# Antibody substitutions against ribonuclease VapC

A tryptophan near the end of a helix marked this site, offering an antibody both its broad ring and its backbone. It belonged to our target, ribonuclease VapC from Halobacteria. None of these antibodies was made or assayed, and their structures and binding effects are all predictions.

The target sequence: MKLLDTTFLIHYWAGREAVADYLEQHDESEFVTTTLNIKEIAVGRVMQERLNPHEIRSIFGWTTTIPFRSEHAFAAGELEAELRRNTDLNRDKINSLAGDLLIGAVARVEGATIVTRNTDDFRLLDGVAVDTY

The starting antibody Fv: VH: QVQLVQSGAEVKKPGASVKVSCKGSGYTFTNYYIHWVRQAPGQRLEWIGEIGPKNGETKYNQKFKGRVTLTVDISASTAYMELSSLRSEDTAVYYCARANPVRGFSIWGQGTLVTVSS VL: DVVMTQSPLSLPVTPGEPASISCRSSQSLQGGFGFNRLNWYLQKPGQSPQLLIYGITRRFSGVPDRFSGSGSGTDFTLKISRVEAEDVGVYYCMQYAHTPATFGQGTKVEIK

The predicted pose of the binder on its target:
Amino acid sequence: MKLLDTTFLIHYWAGREAVADYLEQHDESEFVTTTLNIKEIAVGRVMQERLNPHEIRSIFGWTTTIPFRSEHAFAAGELEAELRRNTDLNRDKINSLAGDLLIGAVARVEGATIVTRNTDDFRLLDGVAVDTY
Amino acid sequence: QVQLVQSGAEVKKPGASVKVSCKGSGYTFTNYYIHWVRQAPGQRLEWIGEIGPKNGETKYNQKFKGRVTLTVDISASTAYMELSSLRSEDTAVYYCARANPVRGFSIWGQGTLVTVSS
Amino acid sequence: DVVMTQSPLSLPVTPGEPASISCRSSQSLQGGFGFNRLNWYLQKPGQSPQLLIYGITRRFSGVPDRFSGSGSGTDFTLKISRVEAEDVGVYYCMQYAHTPATFGQGTKVEIK
């Protein structure tokens, strides 16, 4: 199971070759994303005055969109507490990871590998498998 | 080995319905959309519609407006296309195809000839 | 609906010689979403269509490198650098950038 991060989805929308190559290499994989990632796409579309929810659903209809559930919230709490106990990370850094923590929690609970260009930040999250493209 | 195997040829009268099956094997059936395409004799290929097996989400070519119904049986790894109120111009070979988000229709069934004659 | 227009519709060739097939769309296939969703298919006699080229330029697995695709916007080309006897059949371009997906008329390639 591959969990596609927001930048992957944006690059898919733009038709980037690196995304095509990744999808070809992993043709047998189940591809998922989260309602949190879809929200991030929607923010960008609203700011460009181009939001169309039917278009978003159509473009990403080949993925399964996982809703954020209570079990994900508990995992996110564990991940954030672990980061706060790490004396090498300042509070500004931990705050910058707020969205990544939620996405990482979904990946950890669902047993998915996160596919992202932001590998350094996701690798701070214990028990989260990370891949890039 | 990824395969799509379709039901056999059918002969129908005008006004009847036909239901063509498409069984997928060698892959996880629910991971991929199934598309339906037809080809009348000597004509170009024509897209009918698509179905997402996991959630049953469908999209239809408006040309077939209310005459086509796409369904799936997940437990049988089988997609179905039902075309009602058949006309002689519906005589065609009907194909199912598996969609990929990058390649589109890359794996095709063998086709099912549907003949509509009075 | 997006109209796909192929040229030529009939293409007799001598084995070993190049072939070129043109496909024109009535609307741009760029700027909507995702990849350029323009594919080329070969339908050999008595067979279902088989994918040759996807995303304008990308060869499908197992397709010989004598096949190449190019183009952008509304104008697309499939080239065969040296036609072989096994290449006979009807070639179709297809777009699925716009709903409904649509195909060209087909180009029948046959040996002289």
């Amino acid at each position: 199971m591959k969990l596609l991060d927001t930048t992957f989805l944006i690059h898919y929308w733009a038709g980037r070759e690196a995304v095509a190559d990744y999808l070809e290499q992993h043709d047998e994989s189940e591809f998922v994303t989260t309602t949190l990632n879809i929200k991030e796409i929607a923010v960008g579309r609203v700011m460009q005055e181009r939001l169309n929810p039917h278009e978003i659903r159509s473009i990403f209809g080949w993925t399964t969109t996982i809703p954020f559930r209570s079990e994900h919230a508990f995992a996110a709490g564990e991940l954030e507490a672990e980061l706060r106990r790490n004396t090498d990370l300042n509070r500004d850094k931990i705050n910058s990871l707020a969205g990544d923590l939620l996405i990482g929690a979904v990946a950890r609970v669902e047993g998915a590998t996160i596919v992202t260009r932001n590998t350094d930040d996701f690798r701070l999250l214990d028990g989260v498998a990370v891949d890039t493209y | 080995q990824v395969q799509l195997v379709q039901s056999g040829a059918e002969v129908k009268k005008p006004g009847a319905s036909v239901k063509v099956s498409c069984k997928g094997s060698g892959y996880t059936f629910t991971n991929y959309y199934i598309h339906w395409v037809r080809q009348a004799p000597g004509q170009r290929l024509e897209w009918i519609g698509e179905i997402g097996p996991k959630n049953g989400e469908t999209k239809y070519n408006q040309k077939f407006k209310g005459r086509v119904t796409l369904t799936v049986d997940i437990s049988a790894s089988t997609a179905y296309m039902e075309l009602s109120s058949l006309r002689s111009e519906d005589t065609a070979v009907y194909y199912c195809a598996r969609a990929n988000p990058v390649r589109g229709f890359s794996i095709w069934g063998q086709g099912t000839l549907v003949t509509v004659s009075s | 609906d997006v109209v796909m227009t192929q040229s030529p519709l009939s293409l007799p060739v001598t084995p070993g010689e190049p072939a070129s097939i043109s496909c024109r769309s009535s609307q741009s296939l760029q700027g909507g979403f995702g990849f350029n969703r323009l594919n080329w298919y070969l339908q050999k006699p008595g067979q279902s269509p088989q994918l040759l080229i996807y995303g304008i330029t990308r060869r499908f697995s197992g397709v010989p490198d004598r096949f190449s695709g190019s183009g952008s916007g509304t104008d697309f080309t499939l080239k065969i650098s040296r036609v072989e006897a096994e290449d006979v059949g009807v070639y179709y371009c297809m777009q699925y950038a716009h709903t409904p997906a649509t195909f060209g008329q087909g180009t029948k390639v046959e040996i002289k």

Numbering runs sequentially along each chain. Antibody residues are labelled heavy or light, and all others belong to the target.

At the start, light CDR1 lay against Tyr12 and that tryptophan, Trp13. Heavy CDR3 reached from Tyr12 to Glu24, while heavy CDR2 met Ser58 and Thr64. This design was our first incumbent, the running best against which a mutant was judged.

## Methionine at heavy 34, threonine at light 33

Methionine in place of heavy Ile34, with threonine in place of light Phe33, left predicted affinity about the same. Neither residue at heavy 34 kept contact with the target. The threonine rested against Trp13 and Ile59 as the phenylalanine had, suggesting that this spot did not require an aromatic ring. The start remained the incumbent.

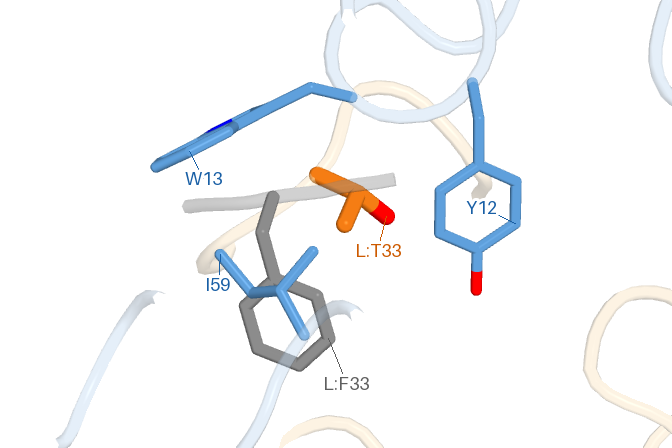
Threonine (orange) in place of light Phe33 (gray), with target Tyr12, Trp13 and Ile59 in blue. Only one of the repeated predictions is pictured each time, with dashes for its possible hydrogen bonds; the discussion ignores those that don't recur across predictions.

## Tryptophan at light 37

Tryptophan in place of light Arg37 was computed to be neutral and was not kept. The arginine had only brushed Tyr12, and the much bulkier ring only brushed Trp13. Elsewhere, heavy Arg103 gained a salt bridge to Glu17, while heavy Tyr33 lost its hydrogen bond to Gly61.

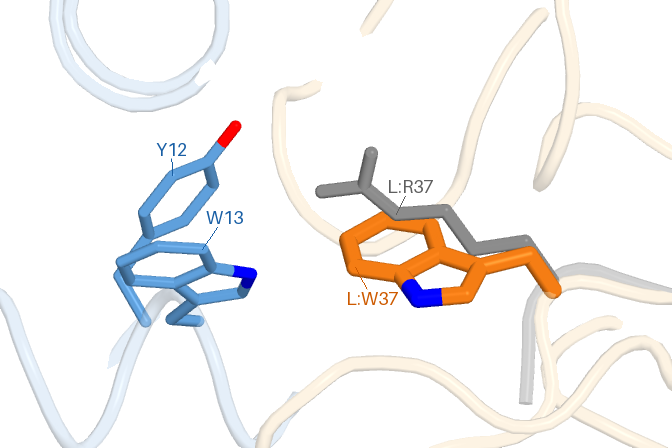
Tryptophan in place of light Arg37 near Tyr12 and Trp13, with the old binder overlaid on the new pose.

## Tyrosine at heavy 54

With tyrosine in place of heavy Lys54, predicted affinity was far lower. The lysine had lain along Thr64 and hydrogen-bonded to it. A rigid, neutral ring may be a poor substitute for that flexible, charged chain, but the mutant could not be placed reliably, so its contacts are unknown. Lysine stayed.

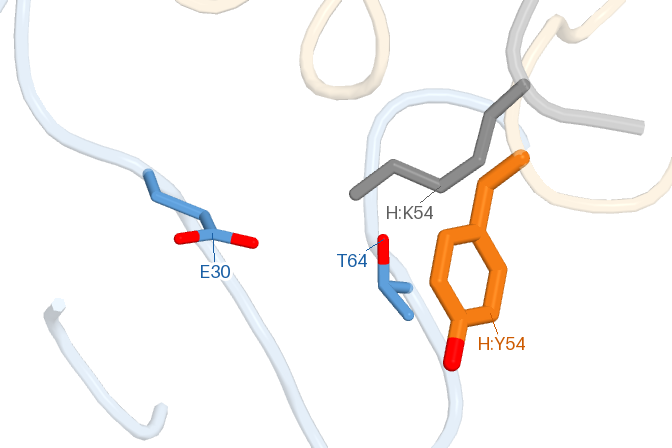
Tyrosine in place of heavy Lys54, with target Glu30 and Thr64.

## Asparagine at heavy 52

Asparagine in place of heavy Gly52 was computed to be favorable. Glycine had made no lasting contact from this CDR2 position, whereas the new amide hydrogen-bonded to the backbone of Gly61, in a target loop. Heavy Tyr33 gave up its own bond to that backbone, heavy Lys54 its bond to Thr64, and heavy Arg103 its salt bridge to Glu24. The new bond apparently outweighed those losses, and this mutant became the incumbent.

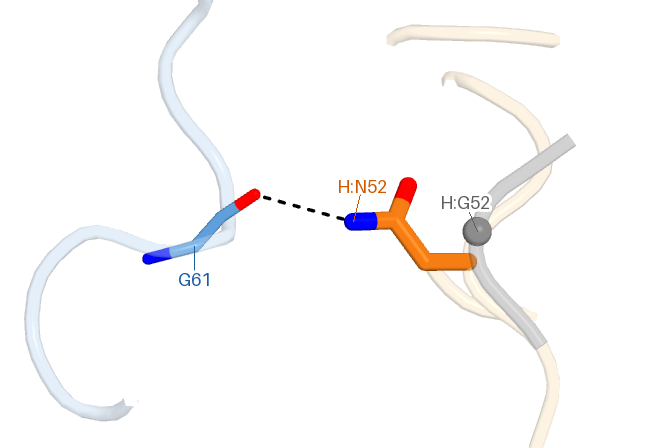
Asparagine in place of heavy Gly52, with target Gly61.

## Histidine at heavy 100, threonine at light 33

Predicted affinity was higher with histidine in place of heavy Asn100 and threonine in place of light Phe33. The asparagine had only grazed Asp27. Histidine hydrogen-bonded to it and leaned on Leu23, as suits a ring that is both flat and polar. The threonine kept Trp13 and Ile59 but lost the phenylalanine's contact with Tyr12. Neither substitution was tried alone, so the credit belongs to the pair, and both were carried forward.

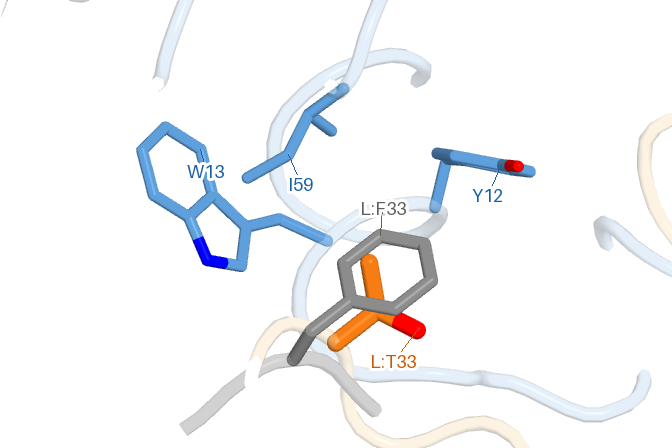
Threonine in place of light Phe33, with target Tyr12, Trp13 and Ile59.

## Methionine at heavy 54, lysine at light 54

Methionine in place of heavy Lys54, together with lysine in place of light Tyr54, was computed to be strongly unfavorable. Methionine still lay against Thr63 and Thr64 but lost the lysine's hydrogen bond to the Trp62 backbone. In the light framework, a salt bridge to Glu24 replaced the tyrosine's hydrogen bond and packing there. Heavy His100 also lost its bond to Asp27. Either substitution could have been responsible, and neither was kept.

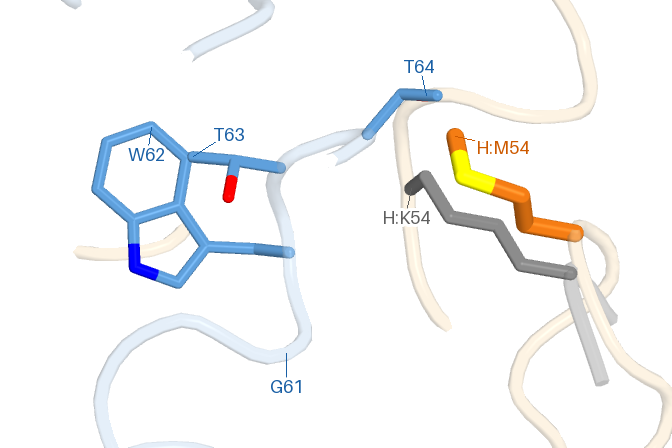
Methionine in place of heavy Lys54, with target Gly61, Trp62, Thr63 and Thr64.

## Leucine at heavy 100, threonine at light 34

Leucine in place of heavy His100 and threonine in place of light Gly34 gave a much lower predicted affinity. Leucine met Leu23 and Trp62 but could not hydrogen-bond to Asp27. The glycine's backbone had bonded to that of Trp13, which the threonine merely skimmed. The whole antibody shifted, perhaps because those polar anchors were gone, and the incumbent stood.

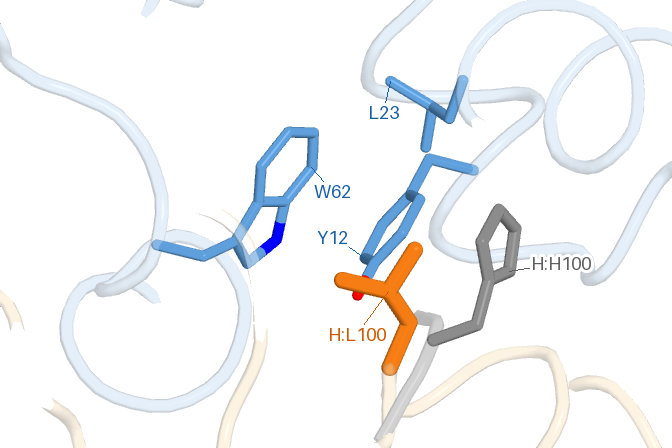
Leucine in place of heavy His100 near Tyr12, Leu23 and Trp62, with the old binder overlaid on the new pose.

## Isoleucine at heavy 33, aspartate at heavy 106

Isoleucine in place of heavy Tyr33, paired with aspartate in place of heavy Ser106, was computed to be favorable. Their own contacts do not explain it: isoleucine hardly reached Gly61, where the tyrosine had rested, and heavy 106 made no stable contact in either form. The effect may have been indirect, since heavy Arg103 regained its salt bridge to Glu24, heavy His100 settled against Glu24, and heavy Pro101 against Leu23. Both substitutions joined the incumbent.

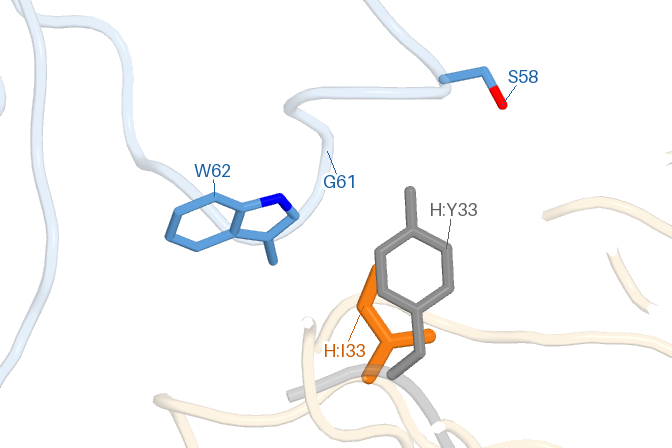
Isoleucine in place of heavy Tyr33, with target Ser58, Gly61 and Trp62.

## Asparagine at light 34

Asparagine in place of light Gly34 made little difference to predicted affinity. The backbone bond to Trp13 gave way to glancing contacts with Tyr12, Trp13 and Ile59, and heavy Val102 reached Glu24. That backbone bond therefore seemed replaceable, though the incumbent retained its glycine.

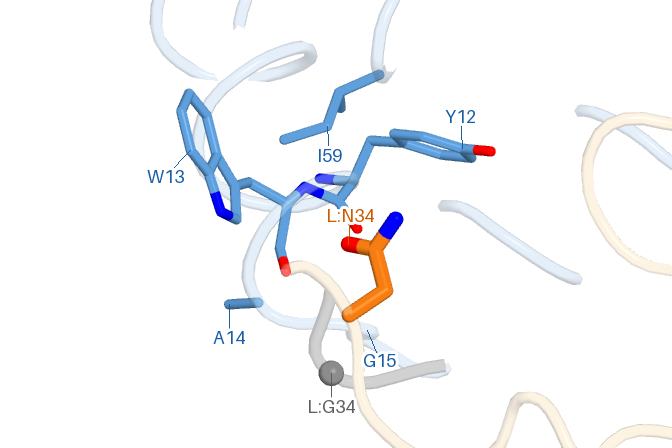
Asparagine in place of light Gly34, with target Tyr12 through Gly15 and Ile59.

## Valine at heavy 33, leucine at light 35

Valine in place of heavy Ile33, with leucine in place of light Phe35, was computed to be neutral. The shorter valine lost an already faint contact with Gly61. Leucine stayed against Tyr12 but exchanged Gly15 and Ala20 for Ile59, which light Thr33 released. One hydrophobic arrangement seemed about as good as the other, and the incumbent was unchanged.

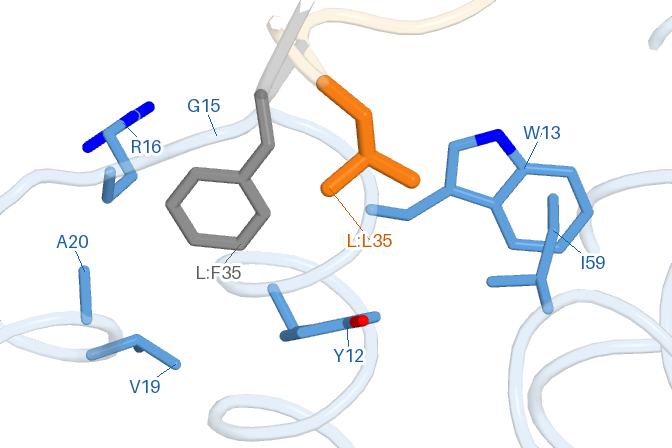
Leucine in place of light Phe35, with target residues including Tyr12, Gly15, Ala20 and Ile59.

## Leucine at heavy 103

With leucine in place of heavy Arg103, predicted affinity was far lower. The arginine had formed salt bridges with Glu24 and Asp27. Leucine could lie against Glu24 but offered no charge to this acidic patch, which probably explains much of the cost. Its neighbours, heavy Pro101 and heavy Val102, also came away from Leu23. Arginine was retained.

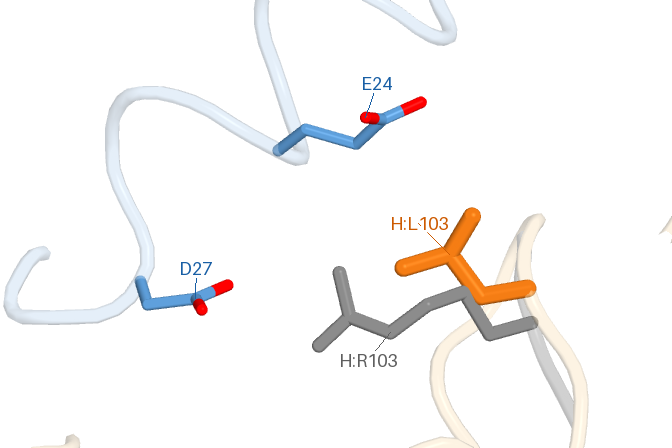
Leucine in place of heavy Arg103, with target Glu24 and Asp27.

## Histidine at heavy 54, valine at light 54

Histidine in place of heavy Lys54 and valine in place of light Tyr54 were together computed to be unfavorable. Histidine preserved the hydrogen bond to Thr64 and added packing. Valine, short and lacking a hydroxyl, lost the tyrosine's hold on Glu24, and light Arg58 lost its salt bridge to Glu17. The visible losses lay on the light chain, but the pair does not isolate a cause. Both were set aside.

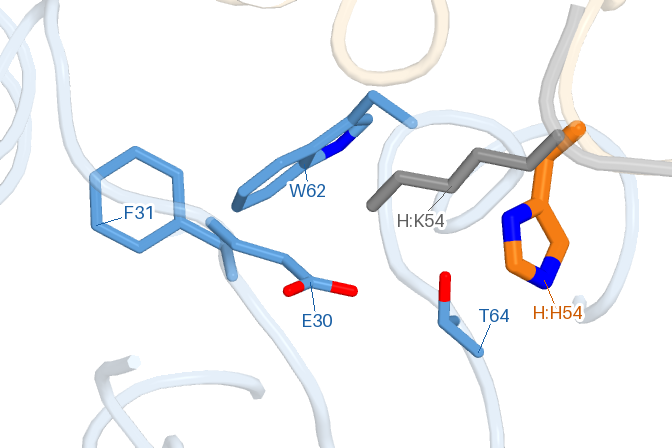
Histidine in place of heavy Lys54, with target Glu30, Phe31, Trp62 and Thr64.

## Tyrosines at heavy 54 and 103

Tyrosine in place of both heavy Lys54 and heavy Arg103 left predicted affinity much lower. The first ring touched Thr64 without hydrogen-bonding to it. The second lay against Glu24 and hydrogen-bonded to it, but the salt bridges were gone, as was light Tyr54's bond to Glu24. This agreed with the single substitutions at these positions, where removing either positive side chain had been costly. The incumbent held.

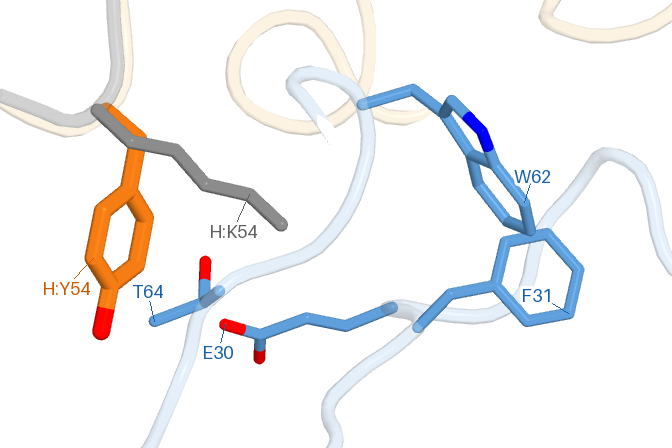
Tyrosine in place of heavy Lys54, with target Glu30, Phe31, Trp62 and Thr64.

## Asparagine at light 33, phenylalanine at light 37

With asparagine in place of light Thr33 and phenylalanine in place of light Arg37, predicted affinity was essentially unchanged. Contact with Trp13 and Ile59 loosened, and the phenylalanine only grazed Tyr12, to which the incumbent's arginine hydrogen-bonded. Heavy Lys54 gained packing against Thr64. These light positions appeared tolerant, but neither substitution was adopted.

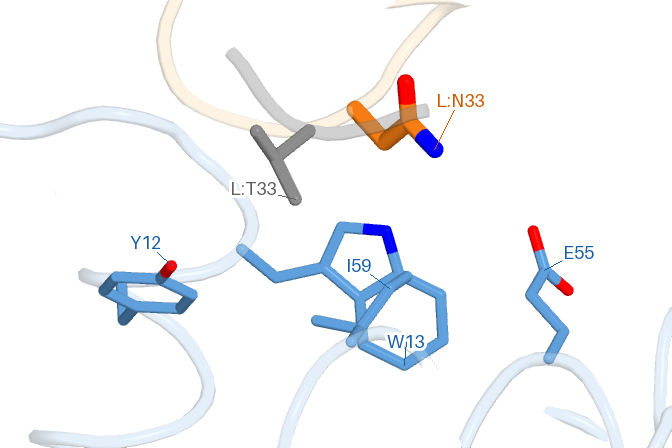
Asparagine in place of light Thr33, with target Tyr12, Trp13, Glu55 and Ile59.

## Lysine at heavy 102

Lysine in place of heavy Val102 was computed to be strongly unfavorable and was dropped. Valine had nestled against Ala20 and Leu23 on a target helix. A long, charged chain plausibly fits that small hydrophobic patch badly, although the mutant gave no trustworthy structure to confirm it.

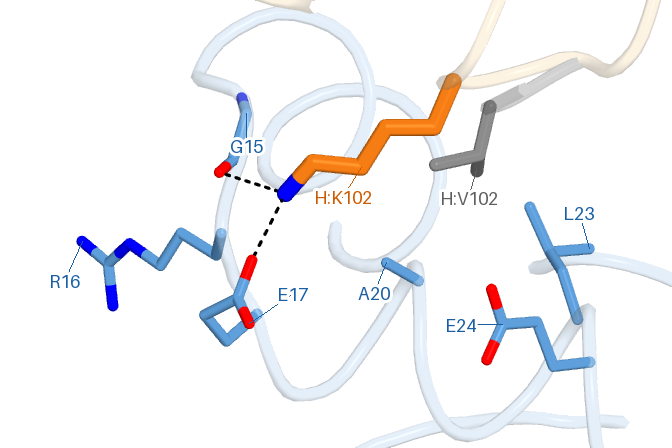
Lysine in place of heavy Val102, with target residues including Glu17, Ala20, Leu23 and Glu24.

## The resulting design and what VapC wants

The best design carried isoleucine at heavy 33, asparagine at heavy 52, histidine at heavy 100, aspartate at heavy 106 and threonine at light 33. Its predicted affinity was far higher than the start's, and its interface was modelled with confidence.

Its sequence: VH: QVQLVQSGAEVKKPGASVKVSCKGSGYTFTNYIIHWVRQAPGQRLEWIGEINPKNGETKYNQKFKGRVTLTVDISASTAYMELSSLRSEDTAVYYCARAHPVRGFDIWGQGTLVTVSS VL: DVVMTQSPLSLPVTPGEPASISCRSSQSLQGGTGFNRLNWYLQKPGQSPQLLIYGITRRFSGVPDRFSGSGSGTDFTLKISRVEAEDVGVYYCMQYAHTPATFGQGTKVEIK

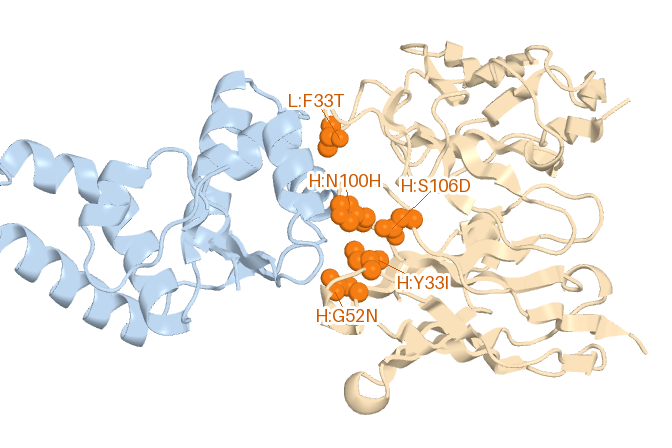
The final complex, with the target pale blue, the antibody pale orange and the side chains that differ from the start as orange spheres.

So what should we take away? The predictions favored a heavy CDR3 matched to a partly acidic, partly hydrophobic surface: arginine at heavy 103 for Glu24 and Asp27, and compact valine at heavy 102 for Ala20 and Leu23. Histidine at heavy 100, favored as part of a pair, met both kinds of surface, while heavy Pro101, never varied, held Tyr12. In heavy CDR2, they favored asparagine at 52 for the Gly61 backbone and lysine at 54 beside Thr64.

Light CDR1, around Trp13, tolerated a range of side chains. Light Tyr54 looked worth keeping against Glu24, though it was only changed in pairs. Above all, the predictions argued against removing the charge at heavy 103, putting tyrosine at heavy 54, or bringing a long, charged side chain to heavy 102.